Designing a minibinder for a DUF6129 protein

The target is a DUF6129 domain-containing protein from Pseudomonadota.

Target sequence: MISQTLLDDVVRQAEQGVLGESLLASLRSAHPGVHFTCCMDDDVVVNAKPVVERPGFNVYLVNSCDHCSVLTNDLDSASGIVLAEIIED

Starting binder sequence: GEERLAAIIEWLKRPPPFDFPERFSPSGGEALLEILRRHRAIFKELLAEHPDHKALQKAYKKHRKRWDMVFFNFPSLRKYENQ

Predicted structure:
Amino acid sequence: MISQTLLDDVVRQAEQGVLGESLLASLRSAHPGVHFTCCMDDDVVVNAKPVVERPGFNVYLVNSCDHCSVLTNDLDSASGIVLAEIIED
Amino acid sequence: GEERLAAIIEWLKRPPPFDFPERFSPSGGEALLEILRRHRAIFKELLAEHPDHKALQKAYKKHRKRWDMVFFNFPSLRKYENQ
Repeated sequence: MISQTLLDDVVRQAEQGVLGESLLASLRSAHPGVHFTCCMDDDVVVNAKPVVERPGFNVYLVNSCDHCSVLTNDLDSASGIVLAEIIED
Repeated sequence: GEERLAAIIEWLKRPPPFDFPERFSPSGGEALLEILRRHRAIFKELLAEHPDHKALQKAYKKHRKRWDMVFFNFPSLRKYENQ
């Protein structure tokens, strides 16, 4: 379960900083019950719908309650956050 | 020829075949590095043969970004960058 307040804090930090090792360390320290990962937005599945769109990154939610992790738009079932950097060619 | 090179570049540009959840664990990161290492070897061979090929150079820059993302997620794996 991810609260709206938690998601808002993640977005705020990502907007103020640069996606990378330091940002992930800060998010993991602030929210130890949530899994955080970074990737290029190009590497997210083609039909994925982000829960948050920003000019430099998208945010996706993941549910890892079963034997695998799946993308979700439901905060109540989510256990992880993906920060997907938008990289221009 | 040129057709074959373009096909190889398109294949190398695709994301690794791991399920998205594998990116949430150190073992997933290690498995991704094995794929990236194999792709890097292919890139180096192709760049040696075609050092000024623009599409190949662009694909390699994107490939290097995938290495960066693994290290952002799992800093302890950075020691394997040059292996």

All structures here are computed, so every effect on binding is a prediction rather than a measurement.

What happens when R66H puts histidine into the binder's fourth helix? Result: predicted affinity decreases. Binder Arg66 lies against target Met40 and Asp43 and forms a salt bridge with the aspartate. Histidine keeps Met40 but offers Asp43 only a hydrogen bond, probably a weaker link because the side chain is mostly uncharged.

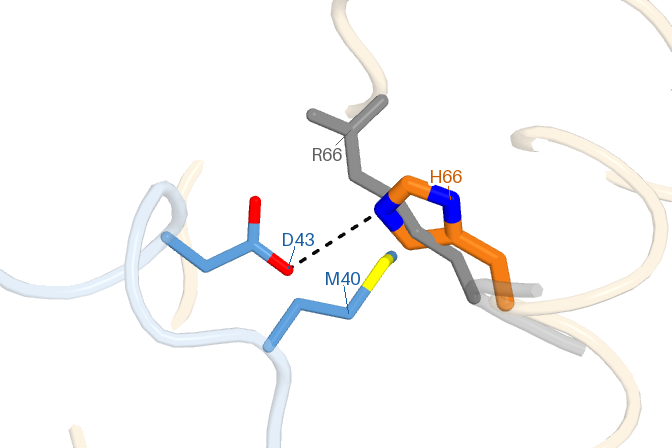
R66H is shown with the old side chain in gray, the new one in orange, and target Met40 and Asp43 in blue. These views use one predicted model apiece and draw its polar contacts as dashes; only those that persist from model to model count as bonds in the text.

How does R78Y, in the fifth helix, fare? Result: the variant is a poorer predicted binder. The salt bridge from binder Arg78 to target Glu21 disappears, and the neutral tyrosine only grazes that glutamate. Binder Pro75 also loses contact with it.

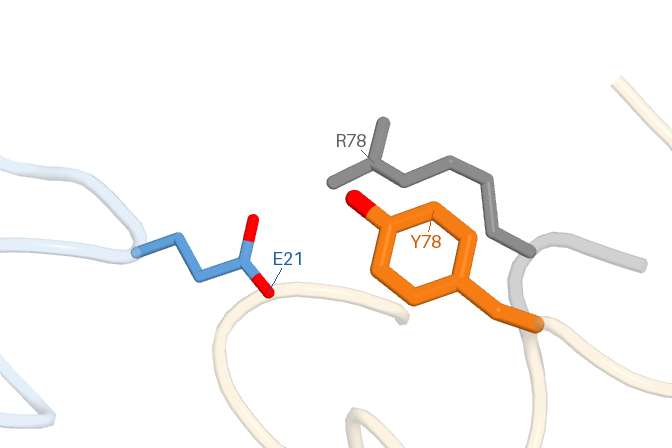
R78Y is shown beside target Glu21.

What does adding a hydroxyl through F24Y do in the second helix? Result: it is predicted to be tolerated, with no gain, so the starting design remains the current lead. The ring trades target Val62 for Thr37, apparently an even exchange.

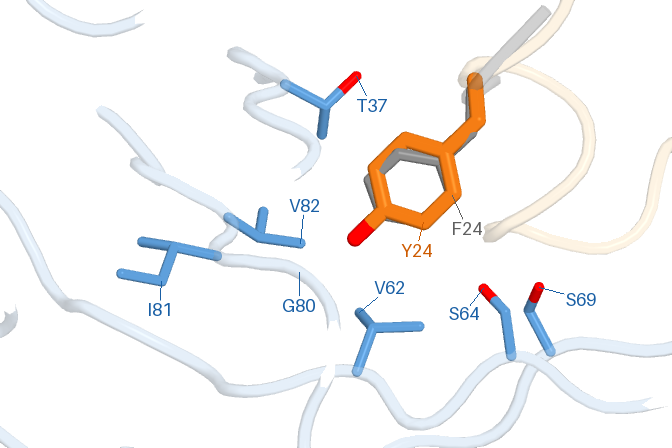
F24Y is shown among target residues including Thr37, Val62, Ser69 and Val82.

And removing a hydroxyl, with S27A in the third helix? Result: predicted affinity is essentially unchanged, and the substitution is not kept. Neither serine nor alanine makes steady contact with the target.

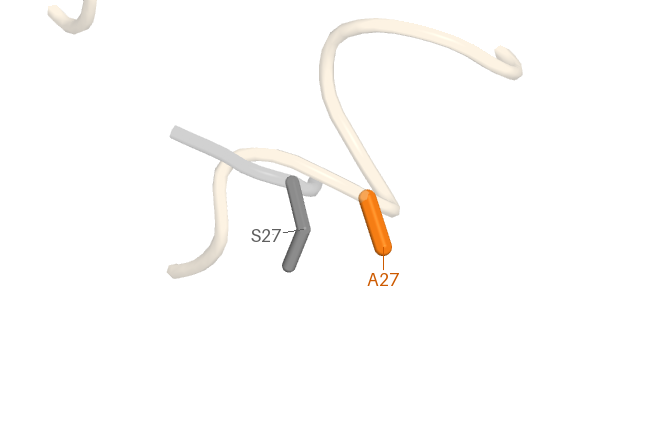
S27A is shown, with no target residue near enough to draw.

What if F24M exchanges the ring for a flexible chain? Result: the modelled interface deteriorates sharply. Methionine gives up target Val62 and merely brushes His67. The binder shifts, gaining contacts around target Val45 while its fourth helix loses some with target Met40 and Ile87. Hydrophobicity alone seems insufficient here.

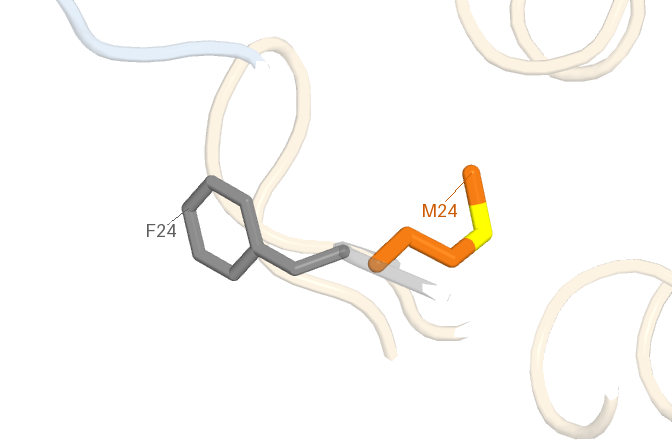
F24M is shown with the old binder overlaid on the new pose and no target residue within drawing range.

What comes of L32R, which adds a positive charge to the third helix? Result: predicted affinity increases, and this variant becomes the current lead. Binder Leu32 has no steady partner on the target, whereas arginine forms a salt bridge with target Asp43. Binder Lys13 also pairs with target Asp89, and binder Lys62 takes over from Lys65 against target Ile87. The gain may reflect these wider adjustments as well as the added charge.

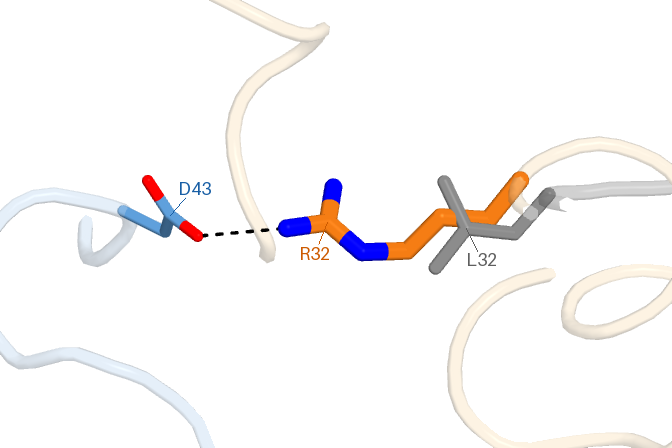
L32R is shown beside target Asp43.

With Arg32 now in the binder, what does R66N do? Result: predicted affinity decreases steeply. In the current lead, Arg66 forms salt bridges with target Asp42 and Asp43, but the short, neutral asparagine retains only the contact with target Met40. Binder Lys62 also lets go of target Ile87. As with histidine, the loss of reach and charge is the likely cause.

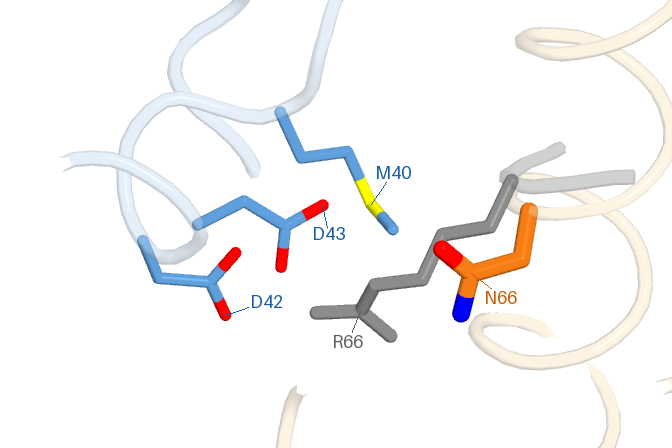
R66N is shown with target Met40, Asp42 and Asp43.

How does a binder loop respond to D19L? Result: the modelled interface is about as good as before, and the current lead stands. Binder Asp19 only skims target Val45, and leucine finds no lasting contact, so little is lost or gained.

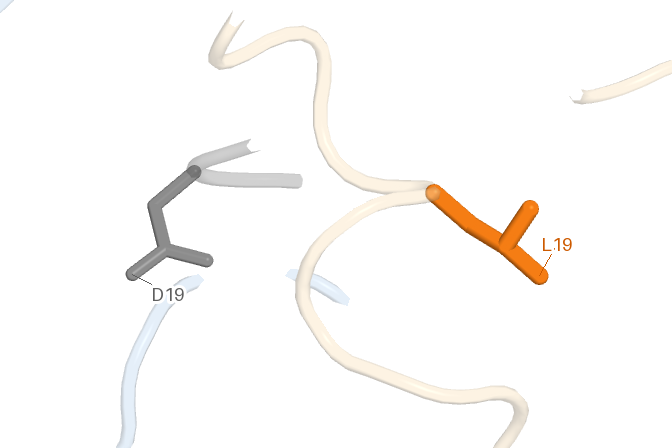
D19L is shown with the old binder overlaid on the new pose and no target residue close enough to include.

What about K62F, an aromatic ring in the fourth helix? Result: the substitution is predicted to be damaging. Phenylalanine preserves the lysine's packing against target Met40 and Ile87. It cannot reproduce the salt bridges to target Asp42 and Asp89 or the hydrogen bond to the Ile87 backbone, which suggests that packing is only part of this position's job.

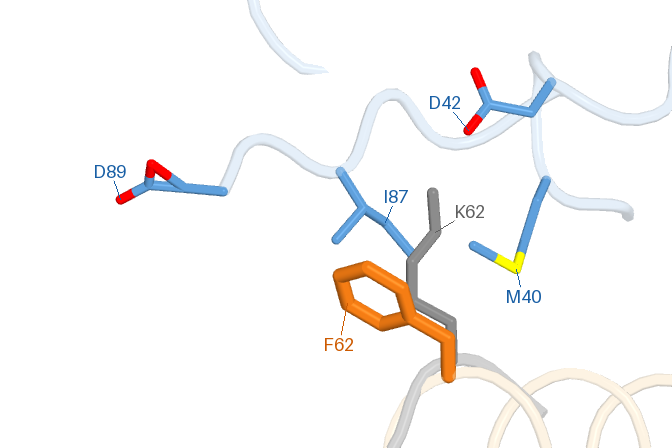
K62F is shown with target Met40, Asp42, Ile87 and Asp89.

What follows when F24S puts a small polar residue in the second helix? Result: the modelled interface deteriorates. In the current lead, Phe24 nestles among target Thr37, Val62, Ser69 and Val82, all on strands. Serine leaves that surface and scarcely reaches target His35, presumably because it is too small to fill the ring's place.

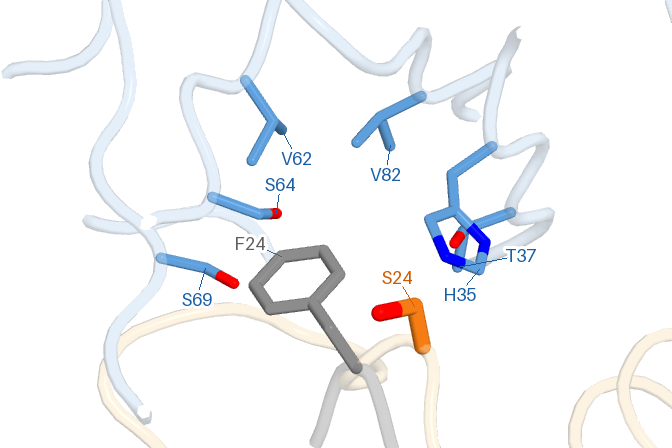
F24S is shown with target residues including His35, Thr37, Val62, Ser69 and Val82.

One position earlier, what is the effect of R23H? Result: predicted affinity holds about level, and the substitution is not carried forward. Binder Arg23 has only a glancing contact with target Asp43, and histidine has a similarly faint one with target Thr37.

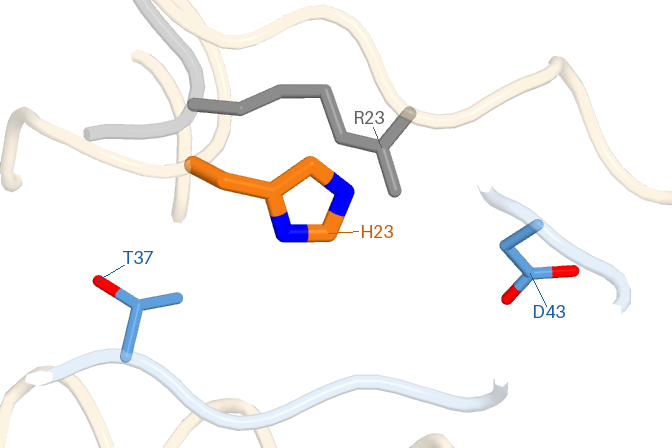
R23H is shown with target Thr37 and Asp43.

How does M69I, a branched side chain in the fourth helix, compare? Result: it makes a poorer predicted binder. Binder Met69 stretches across target Cys38, Cys39, Met40 and Glu85. Isoleucine keeps all but Glu85, while binder Arg66 loses its salt bridge to target Asp42. The change in shape may disturb how the helix sits.

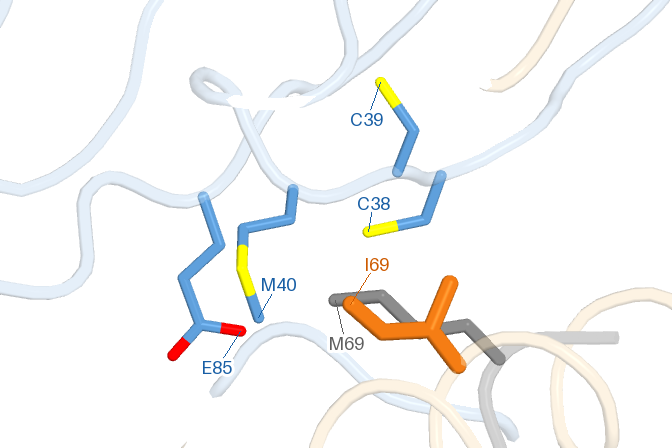
M69I is shown with target Cys38, Cys39, Met40 and Glu85.

A turn further along, what does F72N bring? Result: predicted affinity decreases. Binder Phe72 covers target Gly20, Glu21 and Cys38, and its backbone forms a hydrogen bond with target Arg28. Asparagine holds on to Gly20 alone, so the smaller contact surface is a plausible cause.

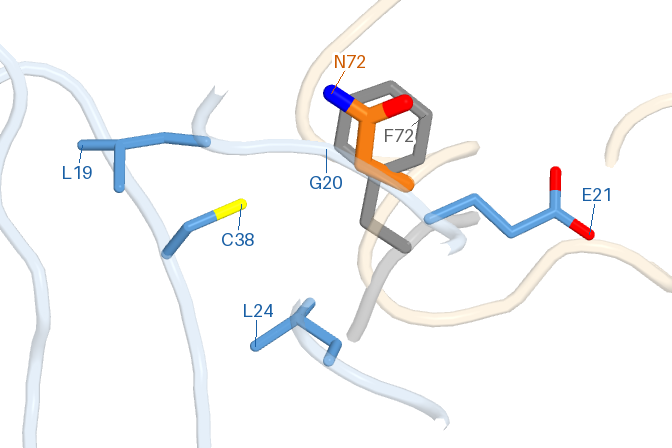
F72N is shown with target Leu19, Gly20, Glu21, Leu24 and Cys38.

What if R23L places an aliphatic side chain in the second helix? Result: the modelled interface improves, and L32R+R23L becomes the current lead. Where arginine hardly meets target Asp43, leucine settles against target Thr37 and Cys39. This packing, which histidine does not achieve, probably explains the gain. It comes even though binder Arg32 and Lys13 lose their salt bridges to the target.

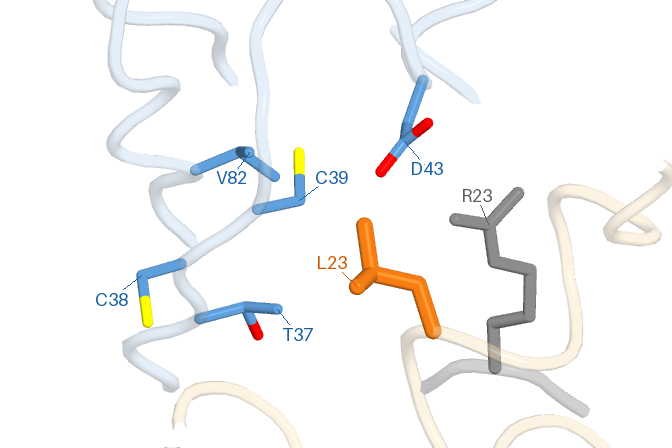
R23L is shown with target Thr37, Cys38, Cys39, Asp43 and Val82.

On this background, how does F72S do? Result: it is predicted to be damaging. Serine keeps the contacts with target Gly20, Glu21 and Arg28, and even adds a hydrogen bond to the Glu21 backbone. It loses target Cys38, however, and the new bond apparently cannot make up for the missing ring.

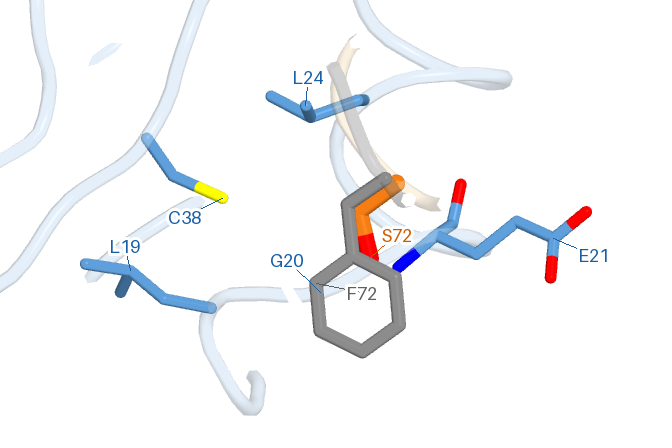
F72S is shown with target Leu19, Gly20, Glu21, Leu24 and Cys38.

What happens when K62R swaps one positive residue for another? Result: the variant is a poorer predicted binder. Arginine maintains the salt bridges to target Asp42 and Asp89 but loses the packing against Met40 and Ile87, along with the hydrogen bond to the Ile87 backbone. Read alongside K62F, this suggests that lysine suits the site by supplying charge and fit together.

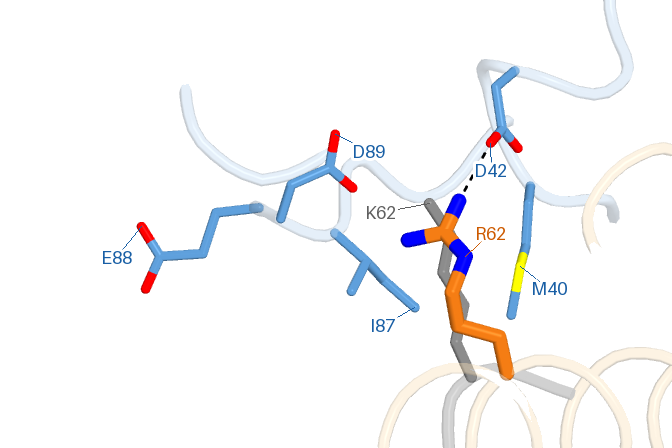
K62R is shown with target Met40, Asp42, Ile87, Glu88 and Asp89.

How does the fourth helix take M69F? Result: the modelled interface deteriorates. Phenylalanine retains methionine's partners and adds target Leu19, so its own contacts do not explain the outcome. Its bulk may unsettle other residues, since binder Leu23 loses target Thr37 and binder Phe72 loses target Cys38.

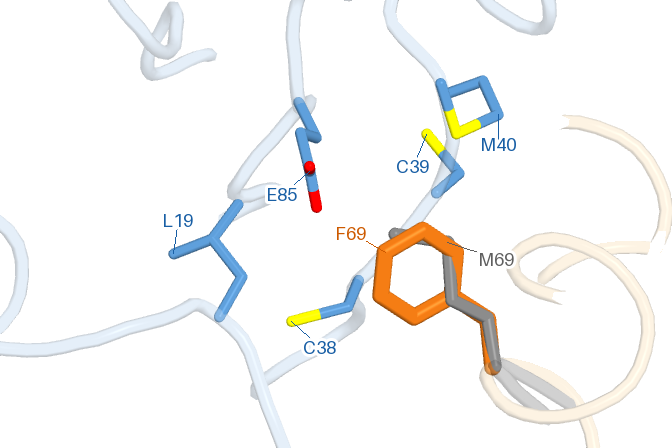
M69F is shown with target Leu19, Cys38, Cys39, Met40 and Glu85.

What does F72N do when the binder carries Leu23? Result: predicted affinity again decreases. This time asparagine preserves the contacts with target Gly20, Glu21 and Arg28, yet it still misses Cys38. Every replacement tried for binder Phe72 shares that loss, which points to the ring's packing there as important.

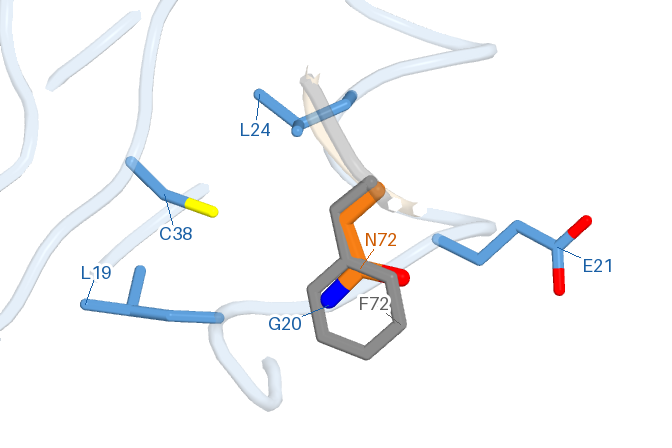
F72N is shown in the Leu23 binder with target Leu19, Gly20, Glu21, Leu24 and Cys38.

The best design overall is L32R+R23L, a far better predicted binder than the starting design, with a confidently modelled interface.

Final binder sequence: GEERLAAIIEWLKRPPPFDFPELFSPSGGEARLEILRRHRAIFKELLAEHPDHKALQKAYKKHRKRWDMVFFNFPSLRKYENQ

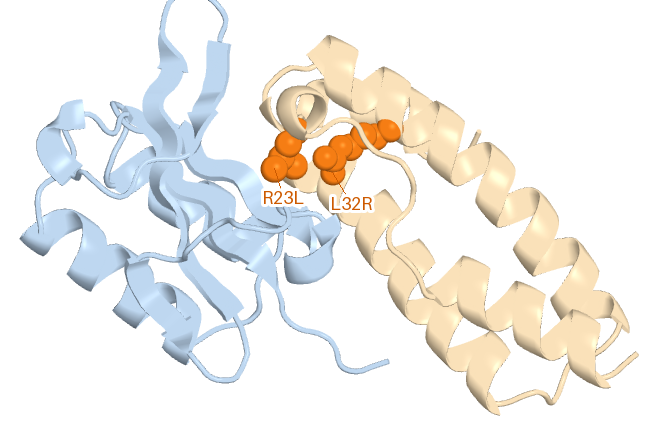
The final complex is shown with the target in pale blue, the binder in pale orange, and the substituted binder side chains Leu23 and Arg32 as orange spheres.

So what does this target want from a binder? The predictions favor positive side chains of the right shape facing its acidic residues. Binder Arg66 pairs with target Asp42 and Asp43, binder Lys62 pairs with target Asp42 and Asp89 while lying along Met40 and Ile87, and binder Arg78 pairs with target Glu21. Arginine at binder position 32 is also predicted to be advantageous, although its salt bridge is absent from the final model.

Along the target's strands, the predictions favor well-fitted hydrophobic residues. These are binder Leu23 against target Thr37 and Cys39, an aromatic ring at binder position 24 near target Thr37 and Val62, binder Met69 across target Cys38 to Met40, and binder Phe72 reaching target Cys38.

They disfavor removing the charge at binder positions 62, 66 or 78, lengthening Lys62 to arginine, replacing Met69 with a branched or aromatic residue, and giving up the ring at 24 or 72. The largest predicted losses come from F24M and R66N, while the substitutions tried at binder positions 19 and 27, which make little or no contact with the target, have no appreciable effect.